User: Here are the two sequences.

Target, restriction endonuclease R XbaI from Salipiger mucosus, possibly one domain of it: MAFAALGVSAEDATNIDLHQSISRLVYRHTGTMMEEVARHCLQRAFPGAGRALIPNTVGDSPKKFEIDCLVEDTDAIEIKWRDATTDGDHVRKEAQRVEATRDAGYTPVRLMFFEPKRPSAIRIQKNLAAHYRGVGGSYHKGDDAFRFIREQTGIDLRTILQEQPTVH

Starting minibinder: MSRKRRRSRREVEELAKELVREFRRRLDRIVENYRRTGDREELERQLDELSDSFIRELFRIFDELR

The two are predicted to dock like this:
């Protein structure tokens, strides 16, 4: 085991793996929860809004794409809370989703409730944003994503979720 | 009671902020409990329960907006 070879005890190696596993699980879970919060905000403003399935008209896998929130059979919204695509295969898959969304007659929209910080993530997201705009969709990141929700729903998630260290 | 309370936007925001602070405290306790027990199934159950509770309470607060 790599940790044992580096002079880390078996107990310390177990503790390191446990902390990393907890962090990933907690971040994934809270990201999923916050995606649900954003969807509920949209559903409150547009009662028929919700998840939808569309055929993959571009490739064979997957056979269908799931849209995170389809609003009034018009805006097909993808919601990302704390994770950004940094993998070229993921970017290609997301471009296929955008094309399939347009083929289904919807307007692709992407909400990124954060700002990518790593250079590779920034380049990838810039290219993805251009693809959204190129097919008549839109791409909103950071404050722009919070503004989108506020403008569509009247709910100011930015203010509600903003942390101050002294109030924890 | 079926009485529906109406609140200003500012009041709703303050209630929601307090709910967020409580959520973070409960999350910290859930993580601490897992560190003591190693029980992954209990961790996931508690995270699901916390998430469901947060969503329900948040939108109950939003239902009070004028």

Where do they meet?

Reply: The binder's two main helices lie against a largely helical stretch of the target, from Leu18 to Arg44, and a segment of helix and loop from Thr153 to Glu163. All structures and binding outcomes here are computed, and none comes from an experiment. Each mutant is made from the baseline, the best binder so far, and compared with it.

User: Binder Ala16, in the first helix, packs against target Ile160. Would you expect Ala16Pro to loosen the hold?

Reply: Yes, the predicted hold loosens. Proline still touches Ile160, but it cannot donate a backbone hydrogen bond, so it probably strains the helix.

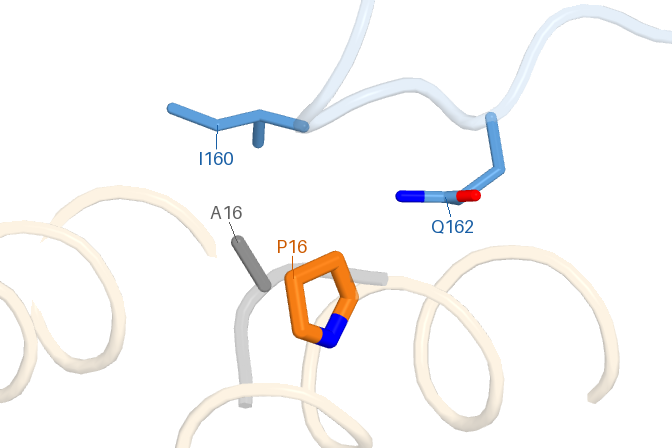
Ala16Pro beside target Ile160 and Gln162, with the old side chain gray, the new one orange and target residues blue. In every panel, a dashed line is a polar contact in that particular model; the text goes by what most predictions agree on, which may be fewer bonds.

User: Besides that Ala16 contact, binder Ser51, in the second helix, hydrogen-bonds to target His29 and touches Met33. Does Ala16Tyr with Ser51Phe improve binding, or is it a liability?

Reply: It's a large predicted liability, and no reliable bound arrangement emerges. Either ring could be too bulky for a spot that held a small residue.

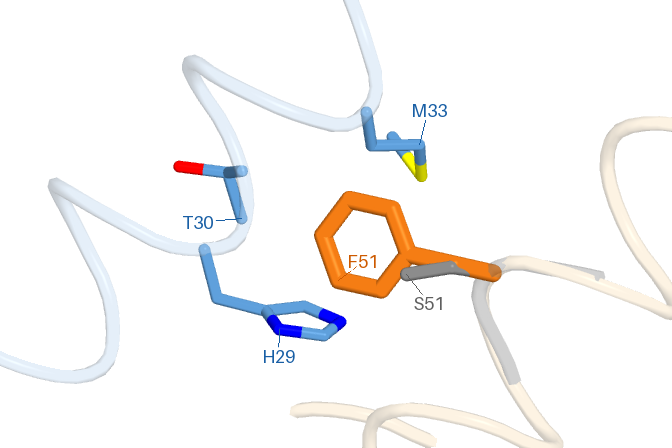
Ser51Phe, overlaid on the baseline pose, with target His29, Thr30 and Met33.

User: In the first helix, binder Lys17 rests on target Thr159 and Ile160, and Val31 on target Ile22. Is Lys17Glu with Val31Phe likely to hurt the interaction?

Reply: Yes, it likely hurts badly, and the binder's placement becomes uncertain. Glutamate adds negative charge near an acidic part of the target, and phenylalanine may crowd Ile22, but their effects can't be separated.

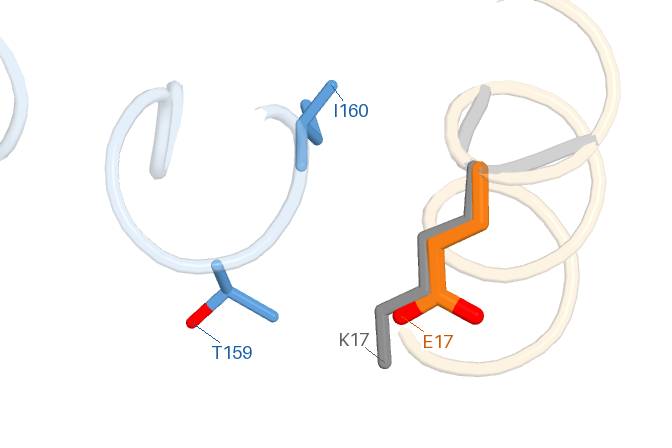
Lys17Glu, overlaid on the baseline pose, with target Thr159 and Ile160.

User: Binder Phe59, in the second helix, covers target Val37, His40 and Cys41. Would Phe59Asn loosen the hold, together with Ser51Ala at the His29 and Met33 contact?

Reply: Yes, it is predicted to loosen. Ala51 loses the hydrogen bond and only grazes Met33, while Asn59 keeps just His40. Binder Phe62 picks up target Cys41 and Leu157, but that apparently doesn't compensate.

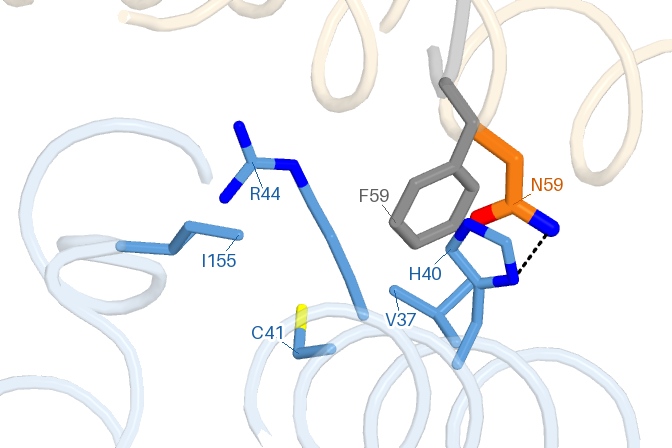
Phe59Asn with target Val37, His40, Cys41, Arg44 and Ile155.

User: Binder Leu47, in the second helix, packs against target Leu25 and His29, with a backbone hydrogen bond to the latter. Is Leu47Ala, plus Phe59Ile at the Val37 patch, an improvement or a liability?

Reply: A severe liability in the prediction, with no dependable docking. Both side chains stay nonpolar but shrink, plausibly leaving gaps at two separate patches.

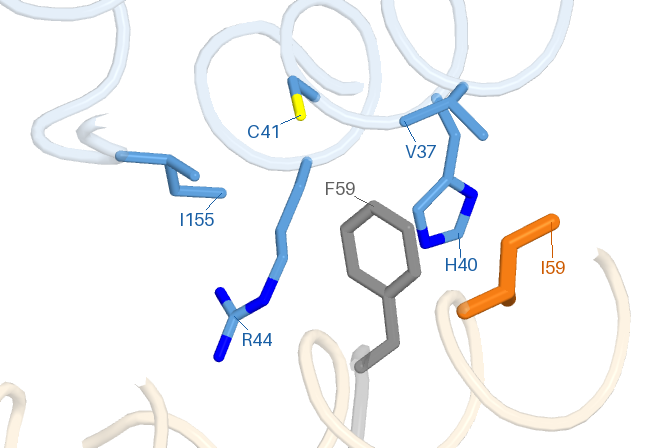
Phe59Ile with target Val37, His40, Cys41, Arg44 and Ile155.

User: In the first helix, binder Glu13 sits near the like charge of target Asp156, and Arg21 has no consistent partner on the target. Could Glu13Ser with Arg21Leu hurt?

Reply: Yes, binding is predicted to suffer. Ser13 just brushes target Thr159 and Ile160, and Leu21 finds no partner either. Removing a repulsion sounds helpful, so the contacts don't explain this result.

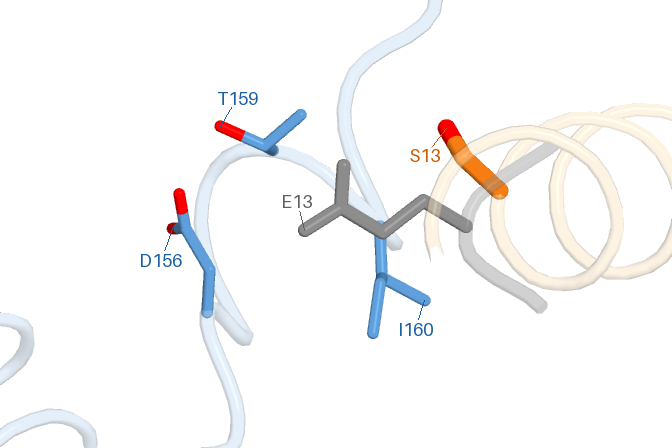
Glu13Ser with target Asp156, Thr159 and Ile160.

User: Next to binder Leu47, which lies on target Leu25 and His29, Asp48 only grazes His29. Would you expect Leu47Ser with Asp48Asn to loosen the hold?

Reply: Yes, the modelled hold is weaker. Asn48 gains a hydrogen bond to His29, but Ser47 leaves Leu25 and hardly reaches His29. The lost packing probably outweighs the new bond.

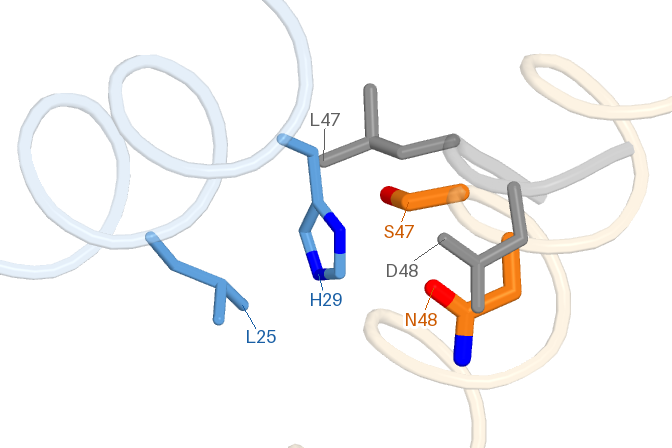
Leu47Ser and Asp48Asn with target Leu25 and His29.

User: Binder Glu44, in the second helix, leans on target Leu25. Does Glu44Asp improve binding, or is it a liability?

Reply: It improves predicted binding and becomes the baseline. Asp44 keeps Leu25 and adds a hydrogen bond to target His29. One carbon shorter, it seems to place the same charge where the histidine can reach it.

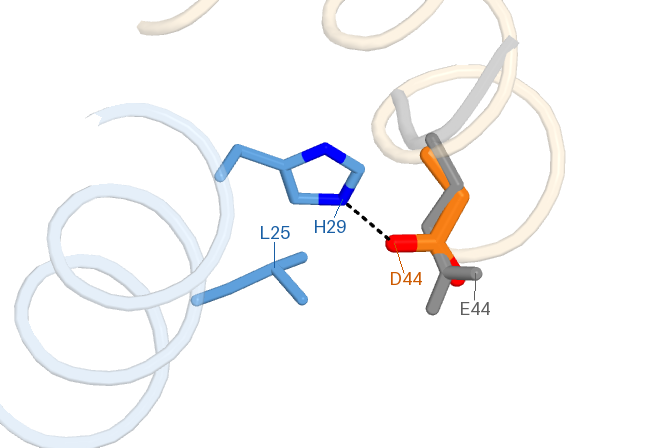
Glu44Asp with target Leu25 and His29.

User: Binder Phe23, in the first helix, contacts target Met33, and Leu43, in the second, contacts target Leu25. Is Phe23Gly with Leu43Glu likely to hurt?

Reply: Yes, it is predicted to hurt greatly, leaving no trustworthy complex. Glycine removes a ring and destabilizes helices, while glutamate puts a charge against a greasy surface. Either could be responsible.

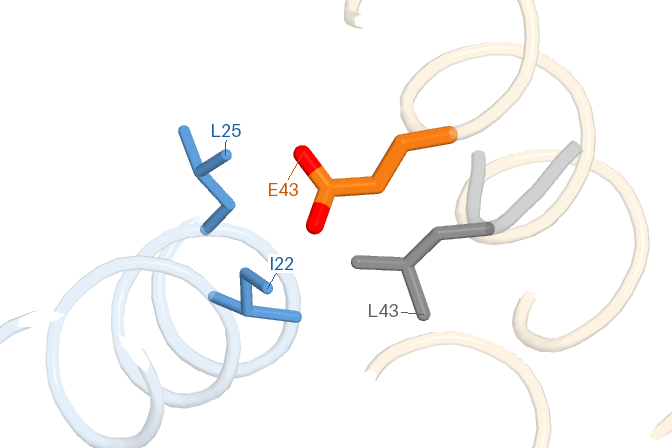
Leu43Glu with target Ile22 and Leu25.

User: Binder Val20, in the first helix, nestles against target Ile160 and Leu161. Would Val20Phe loosen the hold, along with Phe59His over target Val37, His40 and Cys41?

Reply: Yes, the computed hold loosens sharply. Phe20 keeps only Leu161, and His59 only His40. The ring at 20 may be too large, and histidine, like asparagine earlier, may be too polar for the patch at 59.

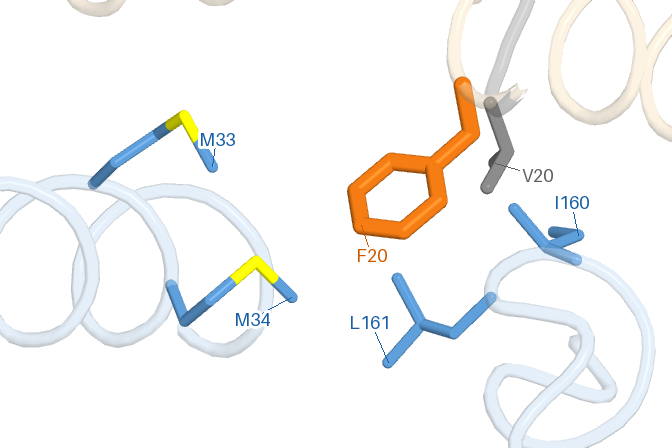
Val20Phe with target Met33, Met34, Ile160 and Leu161.

User: Binder Arg9, in the first helix, hydrogen-bonds to the backbone of target Gly154, and Leu65, in the tail, skims target Arg44. Is Arg9Leu with Leu65Val an improvement or a liability?

Reply: The prediction makes it a major liability. Leu9 only grazes Gly154, and Val65 still skims Arg44. Leucine's side chain cannot hydrogen-bond, which is the likelier cause, though it isn't tested alone.

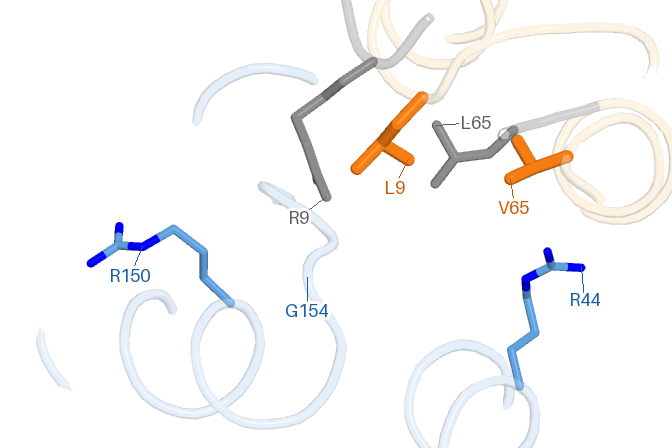
Arg9Leu and Leu65Val with target Arg44, Arg150 and Gly154.

User: Binder Arg24, in the first helix, hydrogen-bonds to the backbone of target Leu161, and Asp44 engages target Leu25 and His29. Could Arg24Glu with Asp44Val hurt?

Reply: Yes, predicted binding falls a long way. Glu24 touches target Ala2 instead, and Val44 scarcely reaches Leu25. Binder Val20 and Phe23 gain contact with target Phe3, but that apparently can't replace the two lost hydrogen bonds.

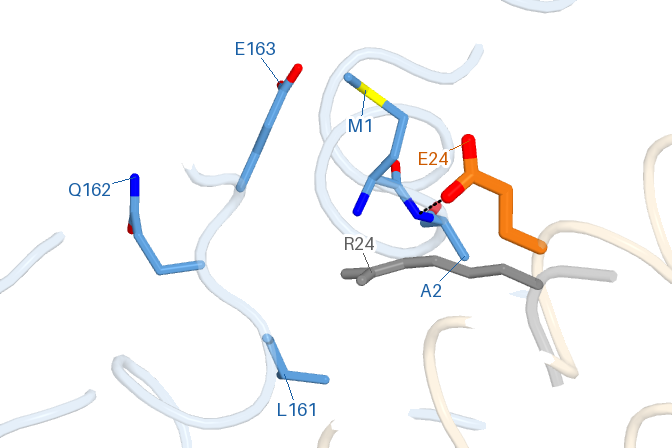
Arg24Glu with target Met1, Ala2, Leu161, Gln162 and Glu163.

User: Binder Leu58, in the second helix, touches only target Val37, and Lys17 lies on target Thr159 and Ile160. Would you expect Lys17Arg with Leu58Phe to loosen the hold?

Reply: No, it tightens the predicted hold, and both mutations join the baseline. Arg17 keeps the positive charge and the Ile160 contact, while Phe58 spans target Val37, His40, Cys41 and Leu157. The ring plausibly fills space that leucine left empty, though arginine may contribute too.

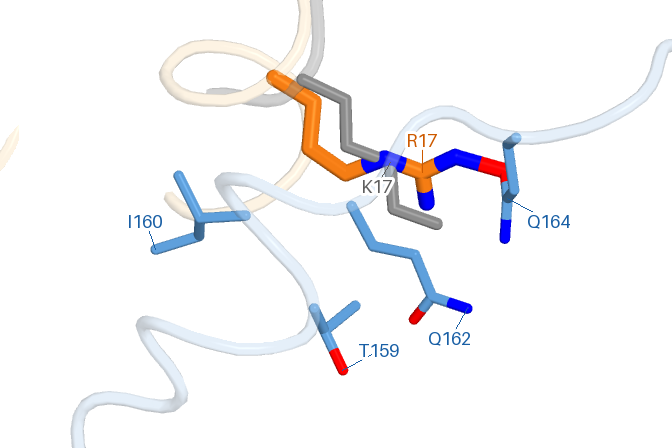
Lys17Arg with target Thr159, Ile160, Gln162 and Gln164.

User: Binder Phe54, in the second helix, sits on target Met33 and Val37, and Val31 on target Ile22. Does Val31Gly with Phe54Leu improve binding, or is it a liability?

Reply: It's a heavy predicted liability, without a convincing bound position. Both mutations remove nonpolar bulk, and glycine may also weaken the first helix.

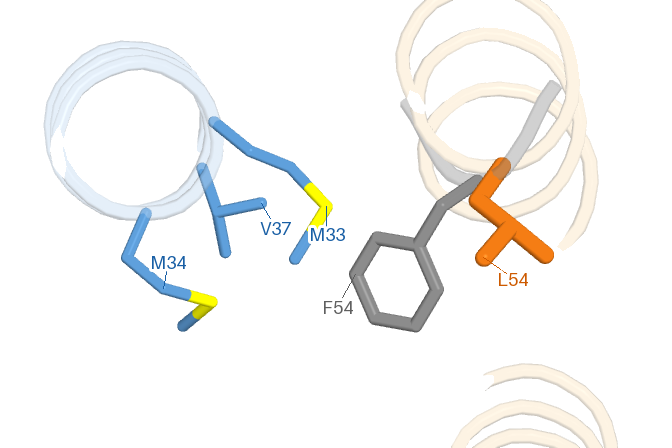
Phe54Leu, overlaid on the baseline pose, with target Met33, Met34 and Val37.

User: Binder Leu47 now packs against target Leu25, Val26 and His29. Is Leu47Val likely to hurt?

Reply: Yes, this single mutation likely hurts a great deal. Val47 retains Leu25 and His29 but misses Val26, and binder Tyr34 loses target Ser21. Together with the alanine and serine mutants, this suggests that leucine's reach matters. Valine is also less suited to a helix.

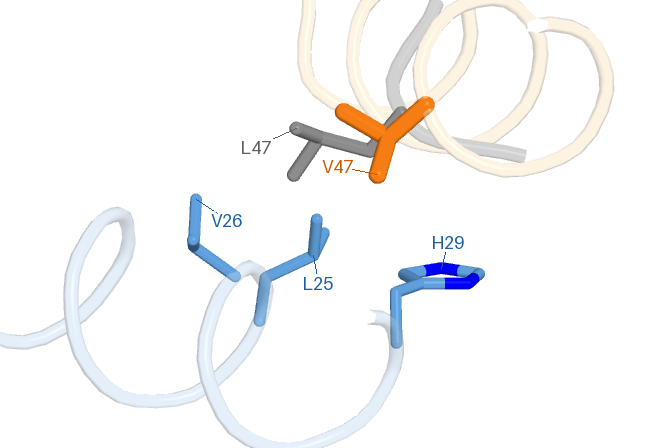
Leu47Val with target Leu25, Val26 and His29.

User: Binder Glu13 now touches target Ile160, and Phe58 spans target Val37, His40, Cys41 and Leu157. Would Glu13Gln with Phe58Leu loosen the hold?

Reply: Yes, it is expected to loosen greatly. Gln13 only brushes target Asp156 and Ile160, and Leu58 retreats to Val37 alone. Arg17 is still present, which supports a role for the ring at 58, but the change at 13 prevents a clean attribution.

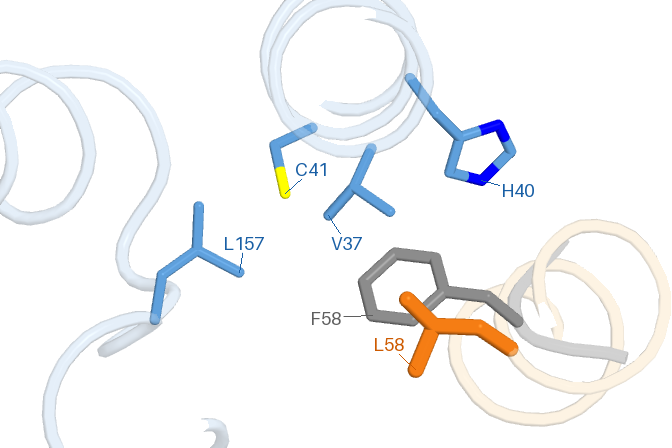
Phe58Leu with target Val37, His40, Cys41 and Leu157.

User: In the second helix, binder Arg40 touches target Leu25 and lies near the like charge of target Arg24, while binder Ile55 packs against target Met33 and Glu36. Is Arg40Glu with Ile55Lys an improvement or a liability?

Reply: It improves predicted binding, and both mutations are kept. Glu40 holds on to Leu25, forms a salt bridge with target Arg24 and hydrogen-bonds to target Ser21. Lys55 retains both packing contacts and adds a salt bridge to Glu36. Each seems to add a matching charge without sacrificing packing, though their shares are unknown.

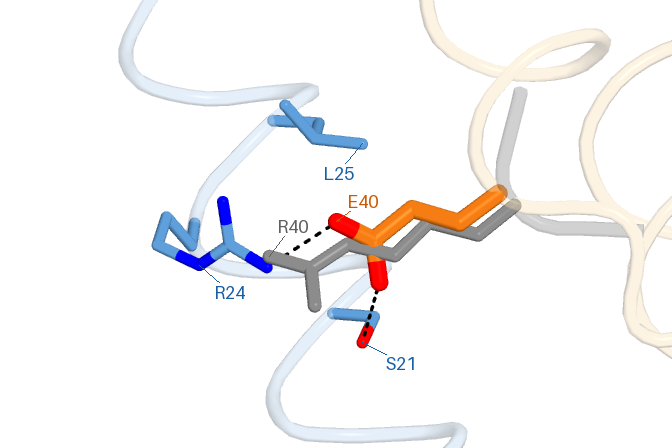
Arg40Glu with target Ser21, Arg24 and Leu25.

User: Which design is best overall?

Reply: That last mutant, carrying Lys17Arg, Arg40Glu, Glu44Asp, Ile55Lys and Leu58Phe. It is predicted to bind far better than the start, with a confidently modelled interface.

Its sequence is: MSRKRRRSRREVEELARELVREFRRRLDRIVENYRRTGDEEELDRQLDELSDSFKREFFRIFDELR

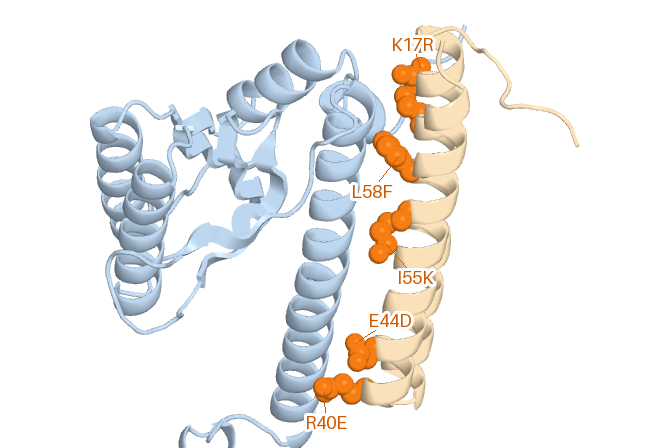
The final complex, with the target pale blue, the binder pale orange and side chains that differ from the start as orange spheres.

User: So what does this target want from a binder?

Reply: The predictions favor a nonpolar core with well-fitted side chains. That means leucine at binder positions 43 and 47 against target Leu25, and phenylalanine at 23, 54, 58, 59 and 62 across target Met33, Val37, His40, Cys41 and Ile160. Compact residues appear to suit 16, 20 and 31, as does serine at 51.

Around that core, they favor matched polar partners: Glu40 for target Arg24, Asp44 for target His29 and Arg28, and Lys55 for target Glu36. Binder arginines at 9 and 24 reach the target backbone at Gly154 and Leu161.

They disfavor proline or glycine within the helices, smaller or polar replacements in the core, and bulky rings at the compact positions. Only Ala16Pro, Glu44Asp and Leu47Val are tested alone, so the other preferences are inferences from paired mutations and modelled contacts.